The target is a phage protein from Vagococcus, or possibly one domain of it.

Target sequence: MNNEEINLNQLLLEKNMLTGALEGLAAFVSDHISKENVLMQDVSALHGLIYGIQLMAEAHGDNLDKYELKLIEEKRNK

The site ran along the target's helices and an intervening loop, mixing hydrophobic and charged side chains. An 87-residue minibinder lay against it with two helices.

Starting design: EEKEEERLKIFDINLEEYYEQTEEILKLFDEFLEKLEEEHHKGGKGDEDDEEDELAELFDRLLELLKQFVKRDKEKRERAEERAEKR

Folding the sequences together gives this model.
Amino acid sequence: MNNEEINLNQLLLEKNMLTGALEGLAAFVSDHISKENVLMQDVSALHGLIYGIQLMAEAHGDNLDKYELKLIEEKRNK
Amino acid sequence: EEKEEERLKIFDINLEEYYEQTEEILKLFDEFLEKLEEEHHKGGKGDEDDEEDELAELFDRLLELLKQFVKRDKEKRERAEERAEKR
């Protein structure tokens, strides 16, 4: 179990990776999705990108929750 | 360790707010994806240009929202790095 080593550096890294993924989503959408030529394979790729980024965001949110609980427990035990 | 909260202040970052905004953006894109999939399931080459125009307009607005979100985050990071260097 590696969930005990949640620190700020990891949360900041996760945030930066998530921003990069969102930037990649924006680039894919700009390059491949058009008004007139939306292909089913582009729709499928968009679905996969959104789903993958949702999983990244969910994992980040879980780690953020753990970090916040850790801070609360530290303050209460002082 | 004790300075982790000060690192957040240096970066001018609210991690909870960032996460909530990211989730909201992804939810809007998920709703857009549902509409896009419905349009393809209608059999493709219909004479329903008005629906395609509404989807295109929604698409443009969502893409702009995403680009602004990414740009804002990058600008905040850049300002935080500048503050850290000047201290």
């Amino acid at each position: 179990m590696n969930n005990e080593e949640i620190n700020l550096n990891q949360l900041l890294l996760e945030k930066n990776m998530l921003t990069g993924a969102l930037e990649g989503l924006a680039a894919f959408v700009s390059d491949h999705i058009s008004k007139e030529n939306v292909l089913m394979q582009d729709v499928s790729a968009l679905h996969g990108l959104i789903y993958g980024i949702q999983l990244m965001a969910e994992a980040h949110g879980d780690n953020l929750d753990k970090y916040e609980l850790k801070l609360i427990e530290e303050k209460r035990n002082k | 360790e004790e300075k982790e909260e000060e690192r957040l202040k240096i970066f001018d970052i609210n991690l909870e707010e960032y996460y909530e905004q990211t989730e909201e953006i992804l939810k809007l894109f998920d709703e857009f994806l549902e509409k896009l999939e419905e349009e393809h399931h209608k059999g493709g080459k219909g004479d329903e240009d008005d629906e395609e125009d509404e989807l295109a307009e929604l698409f443009d607005r969502l893409l702009e929202l995403l680009k602004q979100f990414v740009k804002r985050d990058k600008e905040k990071r850049e300002r935080a790095e500048e503050r850290a260097e000047k201290r």

Structures and outcomes alike were computed, so every statement about binding is a prediction rather than a measurement. Each step altered the template, the best design so far, and substituted residues always belong to the binder.

## Step 1

Methionine went in place of Glu4, isoleucine in place of Leu8 and leucine in place of Ile13. Glu4 had hydrogen-bonded to target Tyr67 and, like binder Leu8, touched target Leu8; Ile13 had met target Lys15. The predicted interaction was greatly weakened. No reliable pose emerged, leaving the cause unclear.

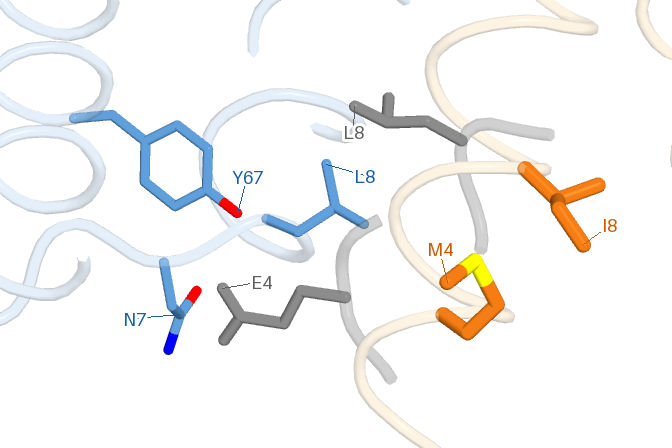
Isoleucine 8 and methionine 4, overlaid on the earlier pose near target Asn7, Leu8 and Tyr67, with old side chains gray, new ones orange and target residues blue. The close-ups each come from a single predicted structure, whose polar contacts are dashed; the discussion ignores those that don't recur across predictions.

## Step 2

Serine went in place of Glu1 and Asp49, lysine in place of Phe11 and arginine in place of Glu16. Phe11 had touched target Leu12, Glu16 had sat near target Glu68, and the others had no steady contacts. The variant was predicted to bind better and became the template. Arg16 packed on target Leu64 and formed salt bridges with Asp65 and Glu68. Turning repulsion into attraction probably outweighed the packing lost at binder positions 8 and 11.

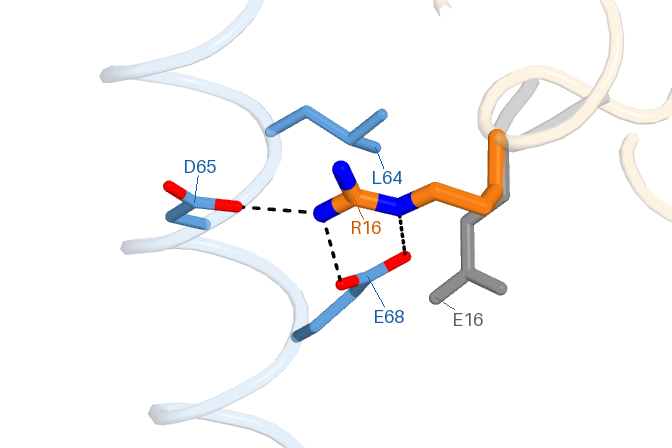
Arginine in place of Glu16, beside target Leu64, Asp65 and Glu68.

## Step 3

Valine went in place of Ile10, alanine in place of Leu26 and glycine in place of Arg77. These had contacted, respectively, target Leu8 and Tyr67, Ile53 and Gln54, and Asn16. The mutant was expected to bind far less avidly, and had no dependable pose. Shrinking all three side chains may have stripped away packing, while glycine can also loosen a helix.

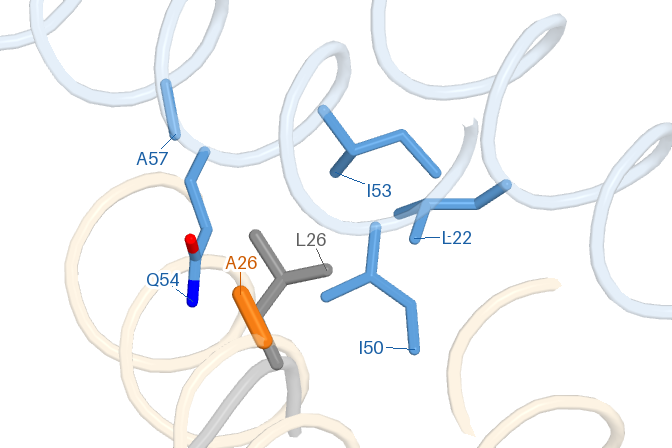
Alanine in place of Leu26, near target Leu22, Ile50, Ile53, Gln54 and Ala57.

## Step 4

Tyrosine went in place of Ala56, which had no steady contact in this template. Predicted binding improved, and the substitution was kept. Tyr56 lay against Ser34 and Lys35 in the target's loop, apparently reaching surface too distant for alanine, although binder Ile13 left target Leu12.

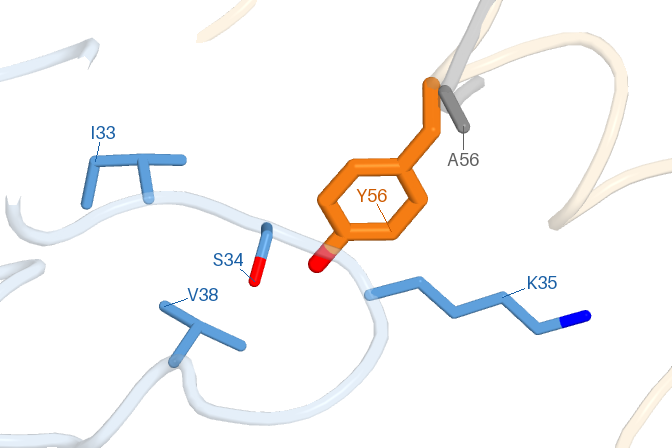
Tyrosine in place of Ala56, beside target Ile33, Ser34, Lys35 and Val38.

## Step 5

Leucine went in place of Asp12, glutamine in place of Glu23 and valine in place of His40. Asp12 had no steady partner, Glu23 had grazed target Ala57 and Glu58, and His40 had packed on target Val38 and Met40. The modelled interaction was strengthened, and all three were carried forward. Leu12 met target Tyr67, Val40 added target Val43, and Gln23 remained marginal. Extra hydrophobic packing was a plausible cause, though no substitution was tested alone.

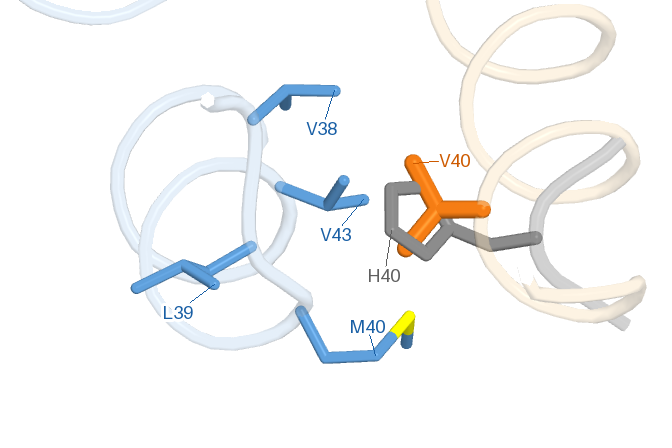
Valine in place of His40, beside target Val38, Leu39, Met40 and Val43.

## Step 6

Glutamate went in place of Lys9, tryptophan in place of Tyr18 and isoleucine in place of Glu48. Only Tyr18 had steady contacts, packing on target Lys15 and Leu18 and hydrogen-bonding to the Lys15 backbone and Thr19. The result was a poorer predicted binder. Trp18 packed more widely, reaching target Leu22, but made no hydrogen bonds, suggesting that the tyrosine hydroxyl mattered.

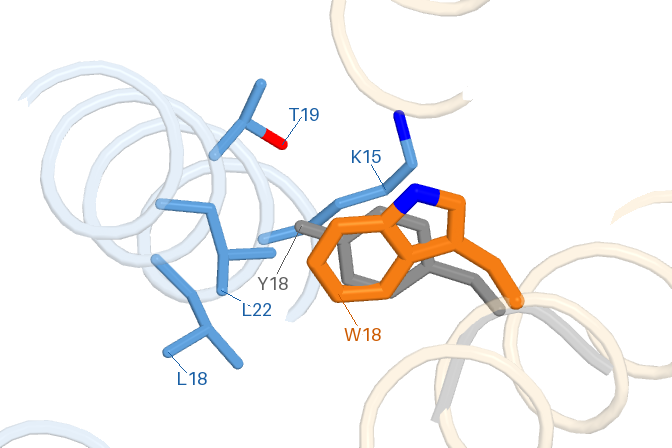
Tryptophan in place of Tyr18, beside target Lys15, Leu18, Thr19 and Leu22.

## Step 7

Leucine went in place of His41, which had brushed target Met40. The mutant was expected to bind much like the template, which stayed. Leu41 packed on Met40, but this peripheral contact seemed to add little.

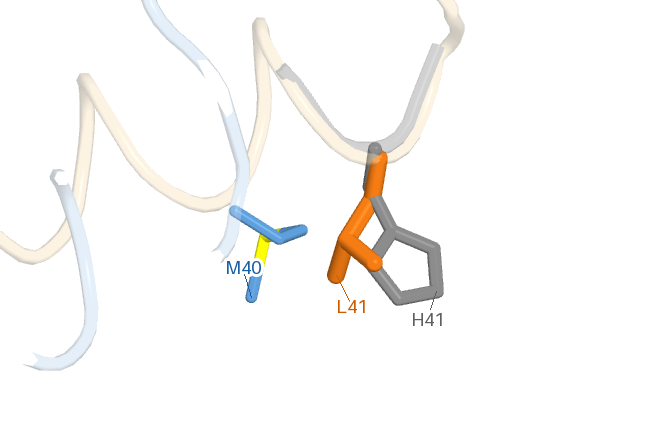
Leucine in place of His41, beside target Met40.

## Step 8

Tryptophan went in place of Leu15, alanine in place of Tyr19, isoleucine in place of Leu26 and tyrosine in place of Arg77. On the target, Leu15 had touched Leu11, Lys15 and Leu64; Tyr19, Ala57 and Gly61; Leu26, Ile53 and Gln54; and Arg77, Asn16. Predicted binding weakened. Trp15 and Ile26 added packing, but Ala19 barely reached the target, Tyr77 lost contact, and binder Tyr18 lost its bonds to the target backbone. Those losses probably dominated.

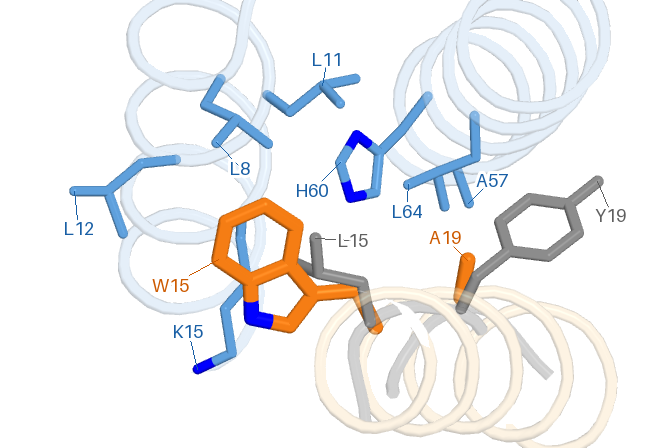
Tryptophan 15 and alanine 19, near target Leu8, Leu11, Leu12, Lys15, Ala57, His60 and Leu64.

## Step 9

Glutamine went in place of Glu5, which had formed a salt bridge with target Lys75. The predicted interaction was essentially preserved, and the template stood. Gln5 only skimmed Lys75, so the bridge appeared dispensable, perhaps because water competes for such outlying charges.

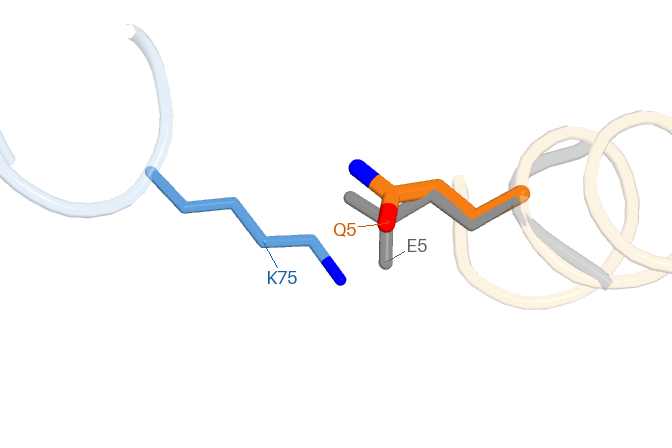
Glutamine in place of Glu5, beside target Lys75.

## Step 10

Isoleucine went in place of Leu12, tryptophan in place of Leu15 and Leu26, and aspartate in place of Phe32. The leucines had touched, respectively, target Tyr67, the Leu11 patch and the Ile53 patch; Phe32 had no steady contact. The variant was predicted to be a far poorer binder, with no trustworthy pose. Trp15 had been accommodated in step 8, so crowding at 26 or a charge at 32 seemed likelier causes.

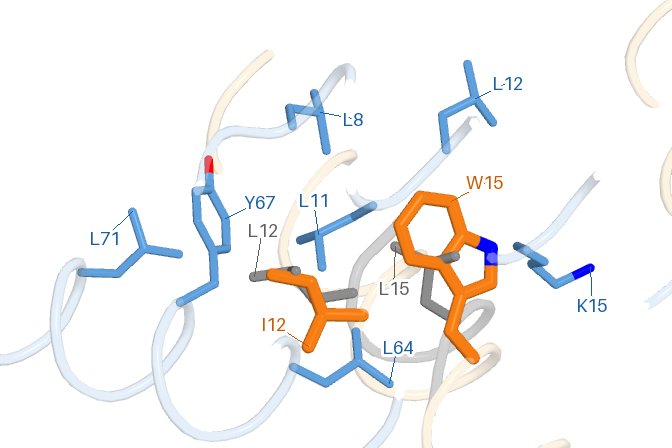
Tryptophan 15 and isoleucine 12, near target Leu8, Leu11, Leu12, Lys15, Leu64, Tyr67 and Leu71.

## Step 11

Lysine went in place of Glu5 and Glu37, alanine in place of Tyr18 and tyrosine in place of Leu33. On the target, Glu5 had paired with Lys75, Glu37 had touched Val43, Tyr18 had bonded to Lys15 and Thr19, and Leu33 had packed on Leu46, His47 and Ile50. The mutant was expected to bind less avidly. Lys5 lost contact, Lys37 kept it, and Ala18 lost nearly everything. Tyr33 hydrogen-bonded to target His47 but left Leu46 and Ile50. The changes at 18 and 33 probably cost most.

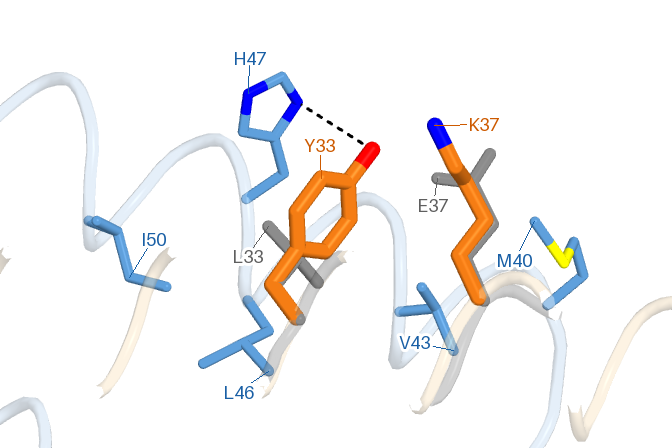
Tyrosine 33 and lysine 37, near target Met40, Val43, Leu46, His47 and Ile50.

## Step 12

Histidine went in place of Tyr18, asparagine in place of Asp30, tryptophan in place of Phe59 and arginine in place of Lys74. Besides Tyr18's hydrogen bonds, the target contacts involved were Asp30's glancing ones with Ile50 and Gln54, Phe59's with Ile33, and Lys74's salt bridge with Glu23. Modelled binding weakened. Asn30 bonded to Gln54 and Trp59 packed more widely, but Arg74 lost the bridge. His18 still bonded to target Thr19, yet seemed too short to reach the backbone or Leu18.

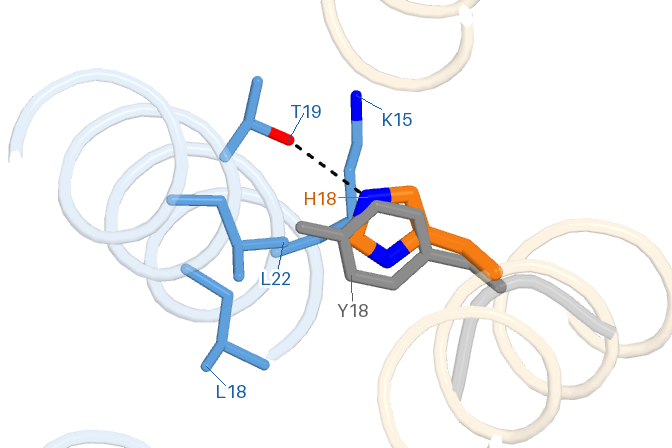
Histidine in place of Tyr18, beside target Lys15, Leu18, Thr19 and Leu22.

## Step 13

Glutamate went in place of Leu66, which had rested on target Leu22, Leu25 and Ala26. The predicted interaction was greatly weakened. Glu66 retained only Ala26, and contacts shifted elsewhere. Burying a carboxylate among leucines likely cost both packing and hydration.

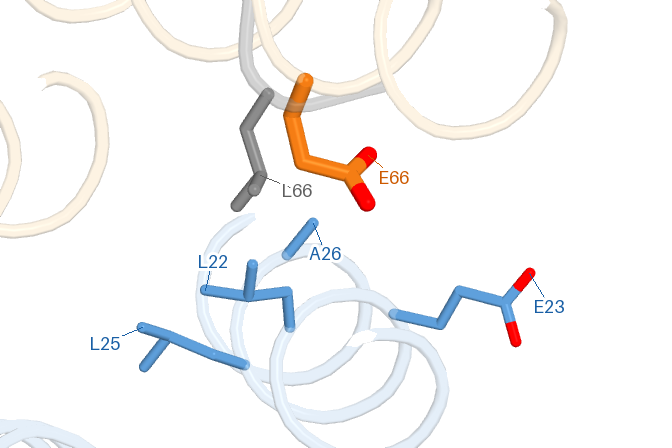
Glutamate in place of Leu66, beside target Leu22, Glu23, Leu25 and Ala26.

## Step 14

Aspartate went in place of Glu2, glutamine in place of Glu5 and alanine in place of Leu65. Only Glu5 had a steady partner, target Lys75. Predicted binding was about unchanged, and the template remained. None of the new residues held a contact, again suggesting that the bridge contributed little.

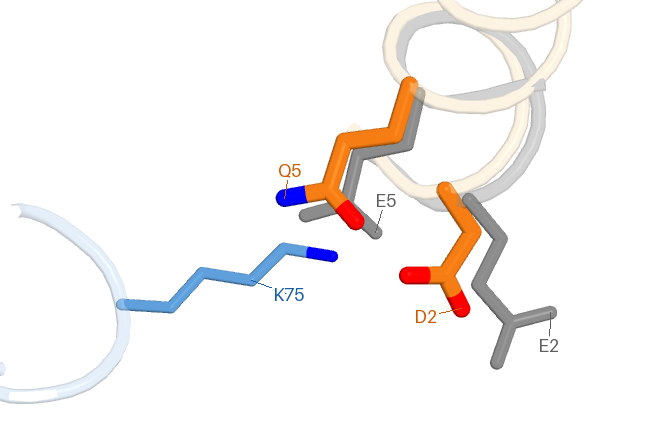
Glutamine 5 and aspartate 2, with target Lys75.

## Step 15

Glutamate went in place of Gln23, tyrosine in place of Leu26 and glutamine in place of Arg77. These had, respectively, grazed target Ala57 and Glu58, packed on Ile53 and Gln54, and bonded to Asn16. The mutant was expected to bind less avidly. Tyr26 kept its partners, but Glu23 and Gln77 lost theirs, and binder Val70 left target Thr19 and Leu22. The larger ring may have nudged the helices out of position.

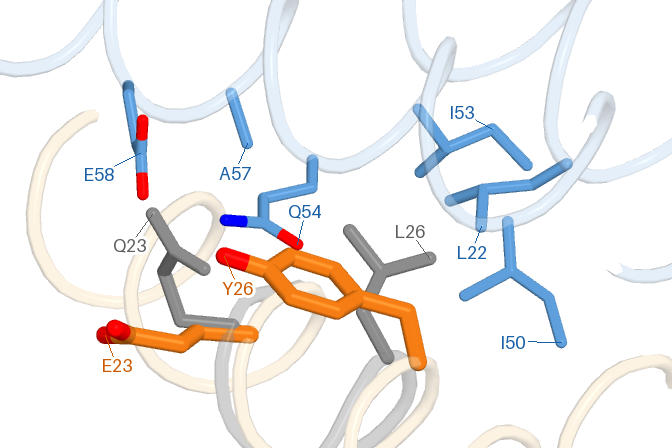
Tyrosine 26 and glutamate 23, near target Leu22, Ile50, Ile53, Gln54, Ala57 and Glu58.

## Step 16

Glutamate went in place of Arg16, arginine in place of Gln23, phenylalanine in place of Leu36 and tyrosine in place of Phe59. On the target, Arg16 had paired with Asp65 and Glu68, Gln23 had grazed Ala57 and Glu58, Leu36 had touched Ile33, Val38 and Val43, and Phe59 had touched Ile33. Predicted binding weakened. Arg23 paired with target Glu58 and Tyr59 bonded to the target backbone. However, Glu16 again faced target Glu68, and Phe36 and binder Val40 lost packing, probably outweighing those gains.

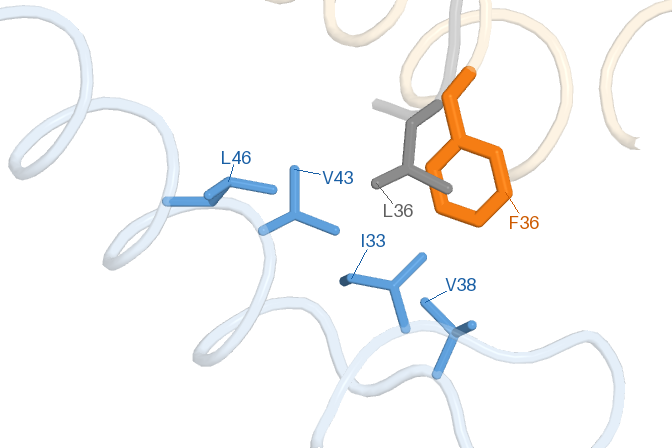
Phenylalanine in place of Leu36, beside target Ile33, Val38, Val43 and Leu46.

## Step 17

Arginine went in place of Glu52, which had leaned on target Lys35. The modelled interaction was essentially preserved, so the template stayed. Arg52 merely brushed target Glu36, suggesting a tolerant edge position.

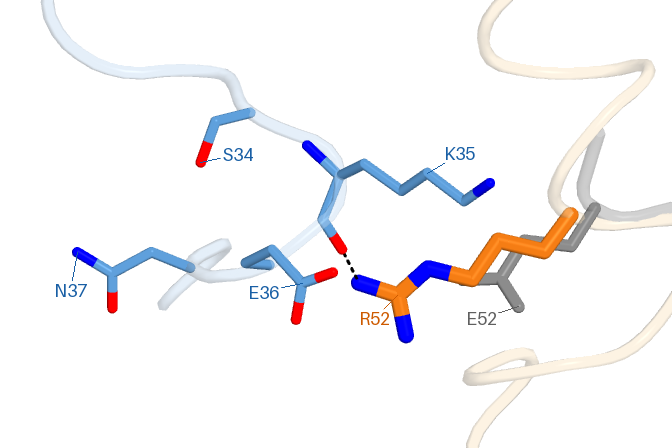
Arginine in place of Glu52, beside target Ser34, Lys35, Glu36 and Asn37.

## Step 18

Phenylalanine went in place of Leu12, leucine in place of Phe59 and isoleucine in place of Val70. These had touched, respectively, target Tyr67, Ile33, and Thr19, Leu22 and Glu23. The variant was predicted to bind about equally and was not adopted. Phe12 added target Leu11, Leu64 and Glu68, and Leu59 added Val29, but Ile70 left Thr19 and binder Leu15 left Leu64. Gains and losses apparently cancelled.

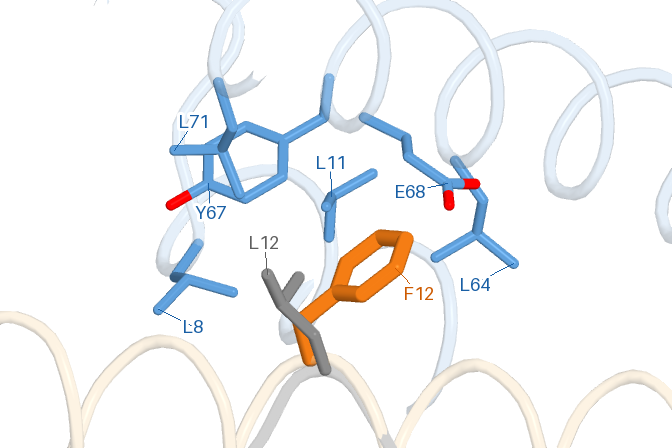
Phenylalanine in place of Leu12, beside target Leu8, Leu11, Leu64, Tyr67, Glu68 and Leu71.

## Step 19

Histidine went in place of Leu15, phenylalanine in place of Arg16 and lysine in place of Arg77. On the target, Leu15 had packed on Leu11, Lys15 and Leu64, Arg16 had paired with Asp65 and Glu68, and Arg77 had bonded to Asn16. The mutant was expected to bind less avidly. His15 kept the same neighbours despite being more polar, Phe16 packed without salt bridges, and Lys77 scarcely reached Asn16. The lost polar pairings were a likely cause.

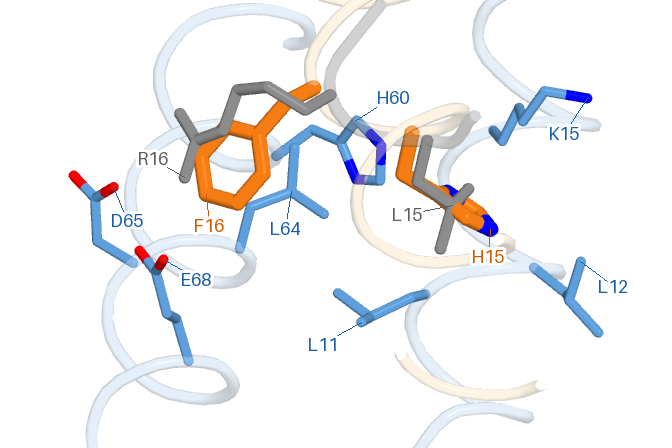
Histidine 15 and phenylalanine 16, near target Leu11, Leu12, Lys15, His60, Leu64, Asp65 and Glu68.

## The design and its target

The best design came from step 5 and included the substitutions of steps 2 and 4. It had a confidently modelled interface and was predicted to bind far better than the starting design.

Final design: SEKEEERLKIKLINLREYYEQTQEILKLFDEFLEKLEEEVHKGGKGDESDEEDELYELFDRLLELLKQFVKRDKEKRERAEERAEKR

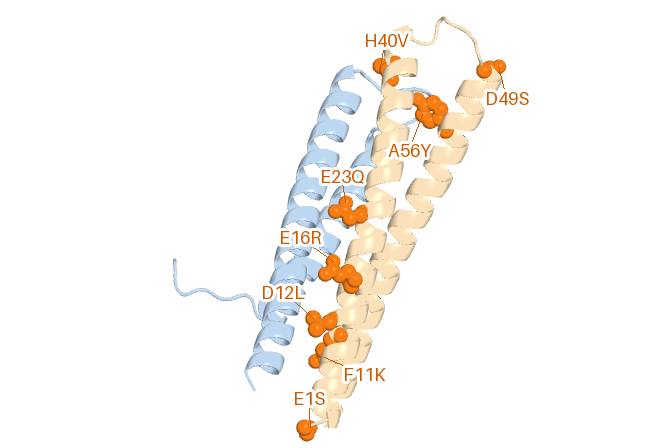
The final complex, with the target pale blue, the binder pale orange and side chains differing from the start as orange spheres.

The predictions favored hydrophobic side chains along both binder helices: leucine at 15, 26, 33, 36 and 66, nonpolar residues at 12 and 40, and tyrosine at 56 against the target's loop. They also favored a positive residue at 16 facing target Asp65 and Glu68, tyrosine at 18 for both packing and hydrogen bonds, and arginine at 77 beside target Asn16. Binder positions 5, 41 and 52 tolerated the single substitutions tried.

The clearest thing to avoid was a negative charge at 66. Resizing Leu26, replacing Tyr18 and removing Arg16's charge also accompanied weaker predicted binding, though always alongside other substitutions.